Side-chain swaps in a nanobody designed against a Lachnospiraceae acetyltransferase

The target was a GNAT family acetyltransferase from Lachnospiraceae: MRVVLKPVERDDITDKVMARFEQPQTTYYFITNGDEEVGVIRIVDKKDGSRKRISPIWVMSEYRNKGYARQAILEAERVYGANDWCLETILQEKGNLHLYESLGYHQTGRIDKINDRMDIVYYEKD

The starting nanobody, numbered sequentially along its chain, was: QVQLQESGGGLVQAGGSLRLSCTVSGRTPNTIESGWFRQAAGKGREFVAAMDINTGRKYHTDSVKGRFTISKDSAKNTMYLQMNSLKPEDTAVYYCAHLTVKRVGGSLRLTINWGQGTQVTVSS

Structure prediction before any mutation:
């Protein structure tokens, strides 16, 4: 498995009104393995001293549980640097918690209760 | 075949609250972000709020931070925009949108599906 992040270009977008999802210092990538595009990762790097952010990371259902999300995060860290990352995720999605903790992310202790089924937890990696 | 339907708009006094809903009909298995946009009369469509479906990360434009909150109920396949402390400058048509991933041949593409919009009018 050799995961590479390929920047999403305008020609890969079917709707001209994508500018609002293309915020400053934000890049969408296709997660690739050889000729296969298996998912999407978005990285925010404001380059102002704030932490880099991963949000979202998404793998096509037929490619899930094969290590692609893990490798995409590791490749992002190789490209952007391994330190000073953050993200948020849903507490009730336990697989995501395990993935991030296995990669060295730790909960900050902040939890935002959204409704009876959804809490947002905050992670950082130094 | 994917249709987004907004509801909850209307006329409200300044300082009041509204909750917009966006319900999806049809299958959207590859949605990665959902959001709200608005368009005031004579102006372009502008970003209001978005949510990463898989990580829960929320984004709000600066002018609505602290007043508006995007949320989702996965059991109902419904996205919300809670709007508090409304101001006359919040008057607009509000649109929900889904950013989805589609495979076209051997390649992936990002696609936005838009709702039809719901009018919000804030009187002073």
């Amino acid at each position: 498995m050799r995961v590479v992040l390929k920047p999403v270009e305008r020609d890969d977008i079917t709707d001209k009104v994508m500018a609002r999802f293309e915020q400053p210092q934000t890049t969408y990538y296709f997660i690739t393995n050889g000729d296969e595009e298996v998912g999407v990762i978005r990285i925010v790097d404001k380059k102002d001293g704030s932490r880099k952010r991963i949000s979202p990371i998404w793998v096509m259902s037929e490619y899930r549980n094969k290590g692609y999300a893990r490798q995409a995060i590791l490749e992002a860290e190789r490209v952007y640097g391994a330190n000073d990352w953050c993200l948020e995720t849903i507490l009730q999605e336990k697989g995501n918690l395990h993935l991030y903790e296995s990669l060295g992310y730790h909960q900050t202790g902040r939890i935002d209760k959204i409704n009876d089924r959804m809490d947002i937890v905050y992670y950082e990696k130094d | 075949q994917v249709q987004l339907q907004e509801s909850g708009g209307g006329l409200v006094q300044a300082g009041g609250s509204l909750r917009l809903s966006c319900t999806v009909s049809g299958r959207t298995p590859n949605t990665i972000e959902s959001g709200w946009f608005r368009q005031a009369a004579g102006k372009g469509r502008e970003f209001v709020a978005a949510m990463d479906i898989n990580t829960g990360r929320k984004y709000h434009t600066d002018s609505v931070k602290g007043r508006f909150t995007i949320s989702k109920d996965s059991a109902k396949n419904t996205m919300y925009l809670q709007m508090n402390s409304l101001k006359p400058e919040d008057t607009a048509v509000y649109y929900c949108a889904h950013l989805t991933v589609k495979r076209v041949g051997g390649s992936l593409r990002l696609t936005i599906n838009w709702g039809q919009g719901t009018q919000v009018t804030v009187s002073s």

All structures and binding effects described here were predicted by computation, and none was measured experimentally.

1. The first candidate combined Asn54Phe, Gly56Gln and Ser107Arg. The original residues only grazed the target, at Ile57 and Trp58, Ile120, and Glu37 respectively. The swaps were predicted to strengthen binding, and this design became the current lead. Phe54 rested on target Trp58, Gln56 met target Met118 and Ile120, and Arg107 formed salt bridges with target Asp12 and Glu37, despite nearby Lys6. Added packing and charge pairing may both have helped.

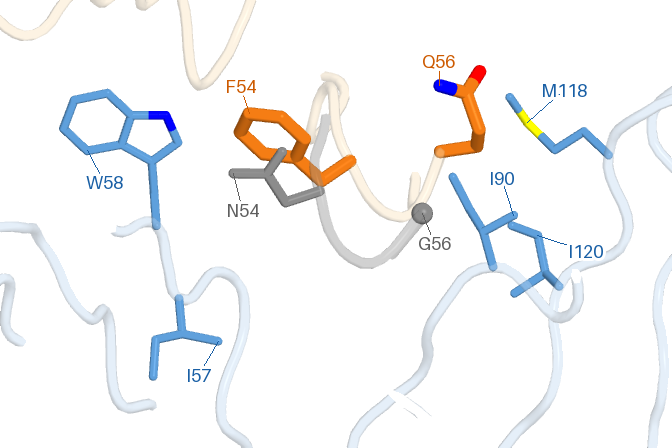
Asn54Phe and Gly56Gln near target Trp58, Met118 and Ile120, with old side chains gray, new ones orange and target residues blue. Each close-up shows one of several predicted models, with close polar atoms joined by dashes; only those that persist from model to model count as bonds in the text.

2. Asp52Asn altered a hydrogen-bond partner of target Ser55, and Arg109Lys a residue bonded to the target's Asp11 backbone and Asp12 carboxylate. Predicted binding strengthened greatly, and both swaps were carried forward. Asn52 kept its bond and added target Pro56, while Lys109 kept the backbone bond and lay against target Asp12 and Thr14. Removing a negative charge near target Glu88 may have helped, though neither swap was tested alone.

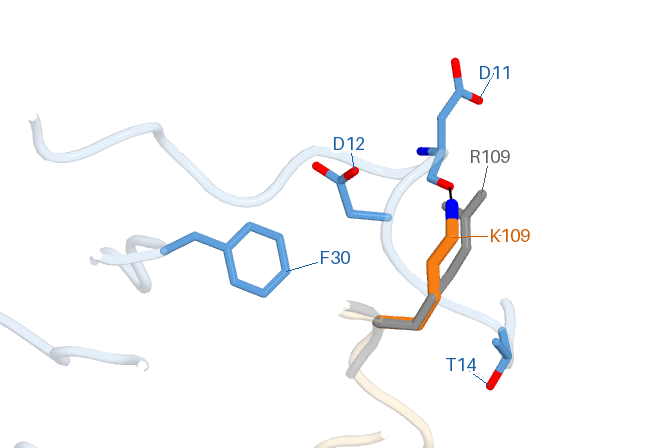
Arg109Lys beside target Asp11, Asp12 and Thr14.

3. Ile32Asp replaced a side chain nestled against target Val40, Pro56 and Trp58, and Thr55Ser one hydrogen-bonded to target Glu88. The pair was predicted to weaken binding and was dropped. Ser55 preserved its bond, whereas Asp32 bonded to target Ser55 but left Val40 and Trp58. A carboxylate probably suited this hydrophobic patch poorly.

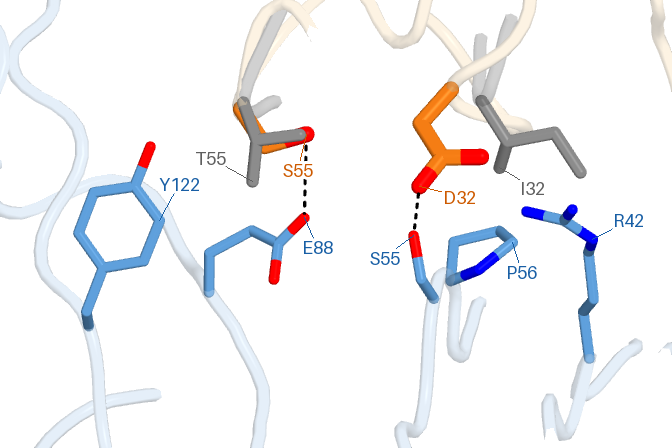
Ile32Asp and Thr55Ser near target Ser55, Pro56 and Glu88, with the old binder overlaid on the new pose.

4. Next came Ala50Pro and Tyr59Phe. The alanine had touched target Phe21, and the tyrosine had hydrogen-bonded to target Arg42 and Ser55. Modelled binding weakened sharply, so the current lead stood. Neither new residue held a stable contact. Phenylalanine lacks the bonding hydroxyl, and proline may have distorted the backbone.

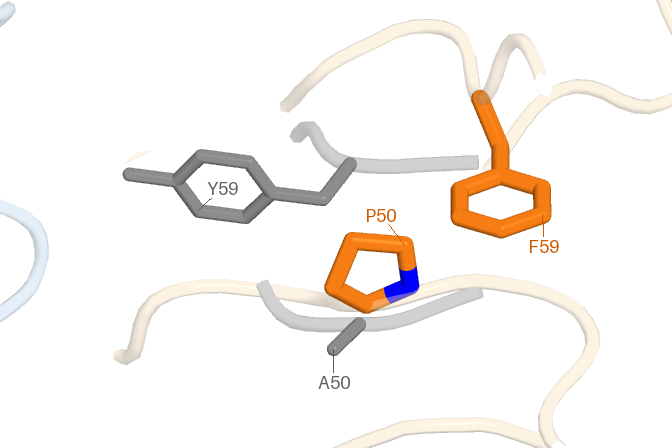
Ala50Pro and Tyr59Phe, with the old binder overlaid on the new pose.

5. This candidate carried Gln56Arg, Arg57Gly and Val101Ala. On the target, Gln56 had brushed Ile114, Arg57 had met Arg53 and Glu88, and Val101 had covered Val40 and Trp58. Predicted binding hardly changed, and the swaps were not kept. Arg56 and Gly57 made only glancing contacts, while Ala101 retained target Trp58. Relief of repulsion from target Arg53 may have offset the lost packing.

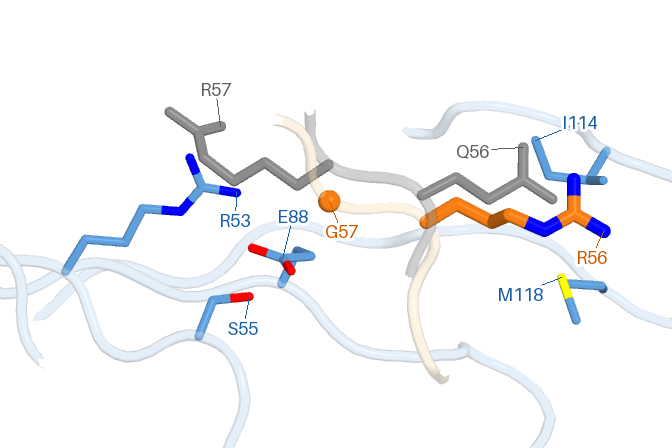
Gln56Arg and Arg57Gly near target Arg53, Glu88 and Ile114.

6. Leu110Ser and Ile112His both fell in CDR3. Leu110 had sat against target Val8, Tyr28 and Phe30, with backbone hydrogen bonds to Asp12 and Thr14, while Ile112 had contacted target Asp15, Val17 and Phe21. The swaps were predicted to weaken binding greatly and were discarded. No reliable bound arrangement emerged, so the new contacts were unknown, but the loss of hydrophobic anchoring was a plausible cause.

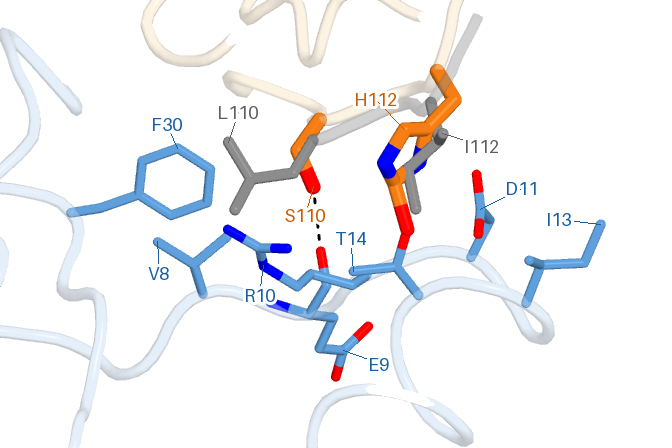
Leu110Ser and Ile112His with target Val8, Thr14 and Phe30.

7. Phe54Asn exchanged a ring lying on target Pro56 and Trp58, and Arg57Leu the neighbour of target Arg53 and Glu88. Computed binding was much weaker, leaving the current lead in place. Leu57 packed against target Glu88 and Ile120, but Asn54 merely skimmed target Trp58. Since the fifth candidate had tolerated losing Arg57, the missing ring was the likelier cause.

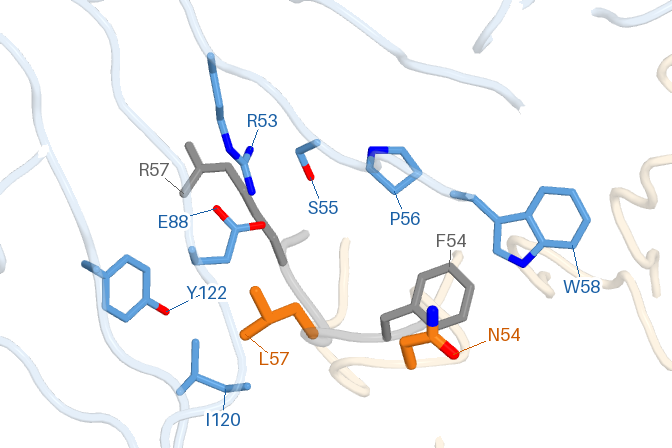
Phe54Asn and Arg57Leu near target Trp58, Glu88 and Ile120.

8. Asn52Leu, Arg107Ser and Thr111Val changed the polar partners of target Ser55, Glu37 and Thr14, respectively. Binding was predicted to stay about level, and the current lead remained. Leu52 leaned on target Ser55 and Pro56, while Ser107 and Val111 made little or no contact. The polar bonds seemed dispensable, although a regained salt bridge between binder Arg57 and target Glu88 may have compensated.

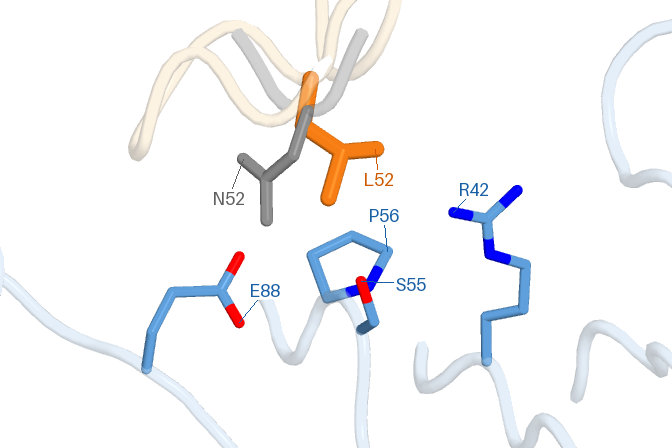
Asn52Leu beside target Ser55, Pro56 and Glu88.

9. Gln56Leu and Val104Ile involved a glutamine just reaching target Ile114 and a valine with no persistent partner. Together they weakened predicted binding and were set aside. Leu56 settled against target Ile114 and Met118, and Ile104 grazed target Thr14. These contacts did not explain the decline, though elsewhere binder Ile32 lost its packing against target Val40 and Pro56.

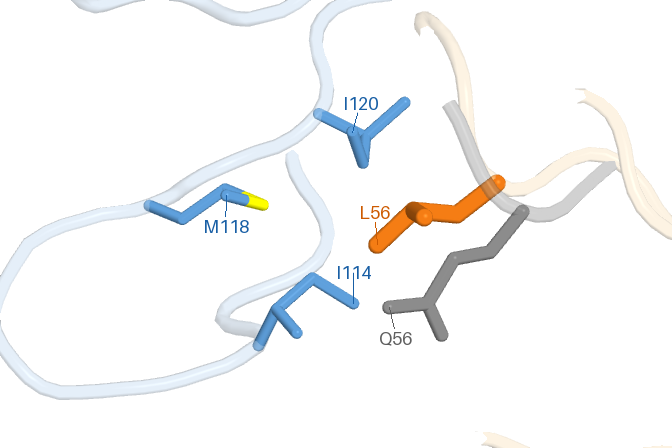
Gln56Leu near target Ile114, Met118 and Ile120.

10. Arg57Asn, beside target Arg53 and Glu88, accompanied Leu108Ile, where leucine had touched target Phe30, Glu37, Gly39 and Met60. The prediction was essentially unchanged, and neither swap was retained. Asn57 still met target Glu88, and Ile108 kept its partners except Gly39. A similar hydrophobic side chain apparently served equally well.

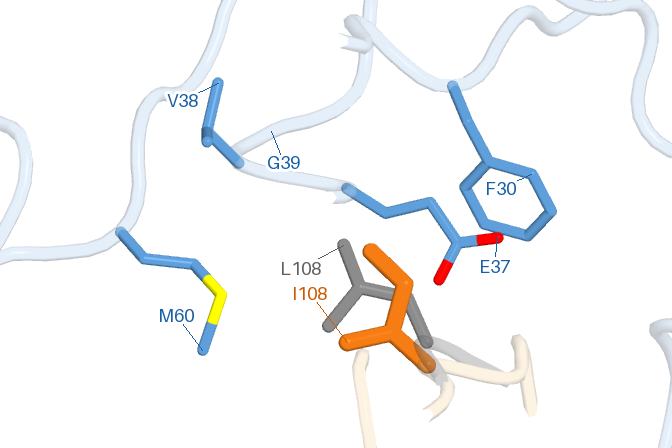
Leu108Ile among target Phe30, Glu37, Gly39 and Met60.

11. Arg57Ser, again beside target Arg53 and Glu88, came with Lys109Arg, where lysine had bonded to the target's Asp11 backbone. Modelled binding held steady, as did the current lead. Ser57 hydrogen-bonded to target Glu88, and Arg109 touched target Asp12 and Thr14 without the backbone bond. Tolerance of this reversal suggested, without proving, that Asp52Asn had driven the second candidate's gain.

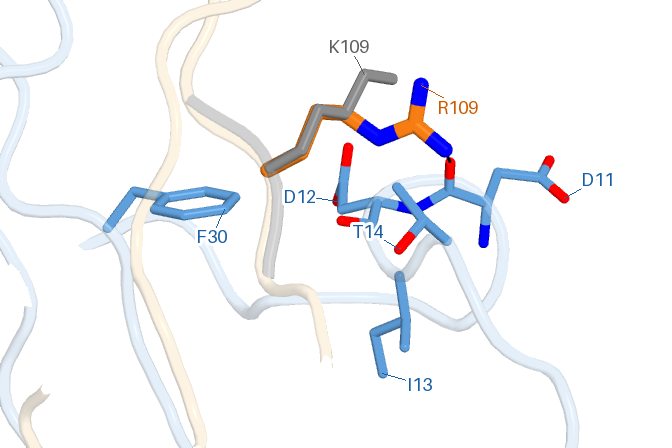
Lys109Arg beside target Asp11, Asp12 and Thr14.

12. Leu99Ile changed a residue facing target Met18, Phe21 and Tyr28, and Val101Pro one facing target Val40 and Trp58. No appreciable change in binding was predicted, and the pair went no further. Ile99 kept only target Phe21, while Pro101 preserved valine's partners. Both positions seemed to accept some variety in nonpolar shape.

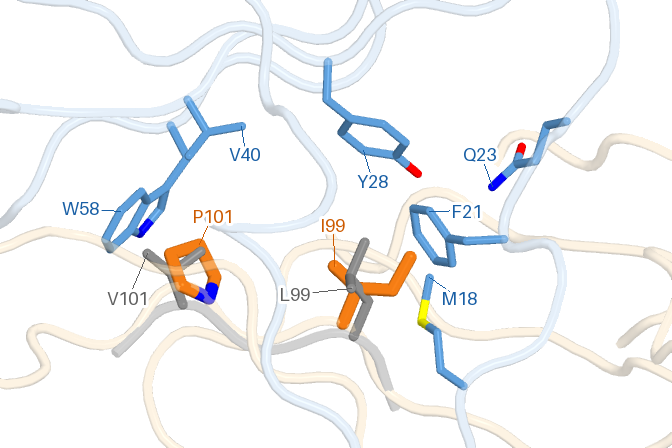
Leu99Ile and Val101Pro near target Phe21, Tyr28, Val40 and Trp58.

13. Arg57Tyr and Leu108Phe revisited the arginine beside target Arg53 and Glu88 and the leucine against target Phe30, Glu37, Gly39 and Met60. They were predicted to strengthen binding, and this candidate became the current lead. Tyr57 replaced a like-charge encounter with a hydrogen bond to target Arg53. Phe108 retained leucine's contacts and also reached target Val38 and Trp58. Either better polar pairing or fuller packing could have accounted for the gain.

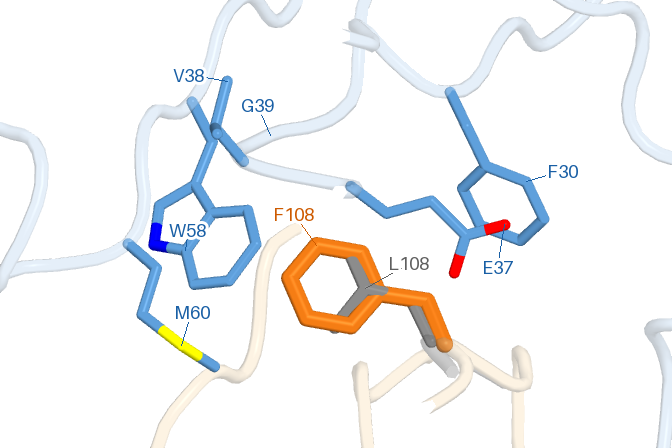
Leu108Phe among target Phe30, Val38, Trp58 and Met60.

14. Asn30Arg, Ile32Met and Tyr57Gly were tried together. On the target, Asn30 had touched Trp58, Ile32 had covered Val40, Pro56 and Trp58, and Tyr57 had engaged Arg53 and Glu88. Predicted binding weakened markedly, and the swaps were dropped. Arg30 stayed on target Trp58 but approached the target's positive Arg64, Met32 held only Val40, and Gly57 had no lasting contact. Repulsion and lost packing probably combined.

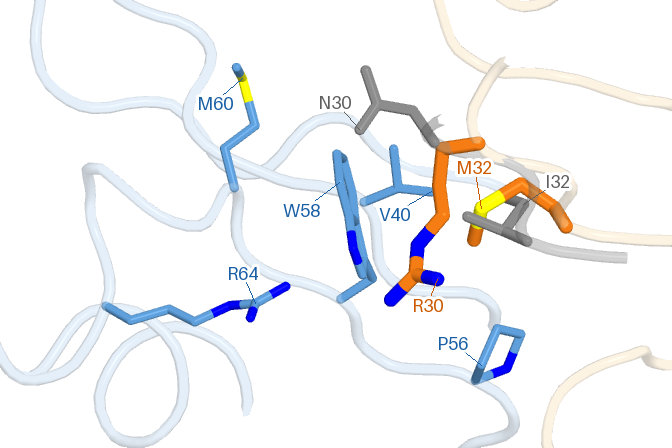
Asn30Arg and Ile32Met near target Val40, Trp58 and Arg64.

15. Glu33Tyr was combined with Ala50Val and Arg103Ala. Glu33 had hydrogen-bonded to target Tyr28 and paired with target Arg42, Ala50 had touched target Phe21, and Arg103 had skimmed target Glu37, Met60 and Tyr63. Binding was predicted to weaken greatly, so the current lead stayed. The binder shifted, with Tyr33 meeting target Phe21 and Glu22, Val50 still on Phe21, and Ala103 on target Glu37. Losing the salt bridge while adding bulk may have displaced it.

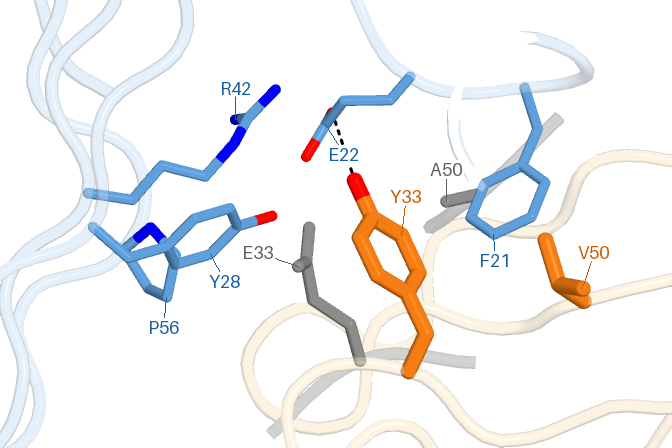
Glu33Tyr and Ala50Val near target Phe21, Glu22, Tyr28 and Arg42.

The best design overall was the thirteenth candidate, which carried Asp52Asn, Asn54Phe, Gly56Gln, Arg57Tyr, Ser107Arg, Leu108Phe and Arg109Lys. Its interface was modelled with confidence, and it was predicted to bind far more strongly than the starting nanobody.

Its sequence was: QVQLQESGGGLVQAGGSLRLSCTVSGRTPNTIESGWFRQAAGKGREFVAAMNIFTQYKYHTDSVKGRFTISKDSAKNTMYLQMNSLKPEDTAVYYCAHLTVKRVGGRFKLTINWGQGTQVTVSS

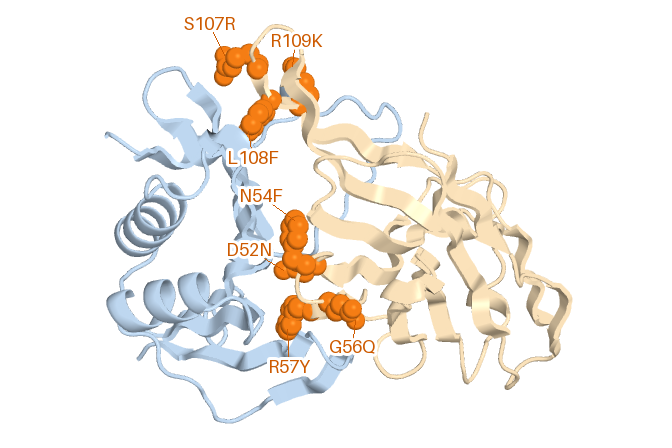
The final complex, with the target pale blue, the binder pale orange and side chains differing from the start as orange spheres.

The predictions favored hydrophobic packing on two target surfaces. Binder Ile32, an aromatic residue at 54 and a nonpolar one at 101 covered the region around target Trp58. Binder Phe108 and Leu110 gathered around target Phe30, supported by backbone hydrogen bonds, with Ile112 further along at target Asp15. Among polar positions, the favored binder residues were Glu33 opposite target Arg42 and Tyr28, an uncharged residue at 52, Tyr57 opposite target Arg53, and Tyr59 beside target Arg42. Binder positions 99, 107, 109 and 111 tolerated the alternatives tried.

The predictions disfavored designs with polar replacements at binder positions 32, 110 and 112, proline at 50, arginine at 30 near target Arg64, or loss of the Glu33 carboxylate, Phe54 ring or Tyr59 hydroxyl. Because every candidate combined swaps, these preferences for individual positions remained inferences.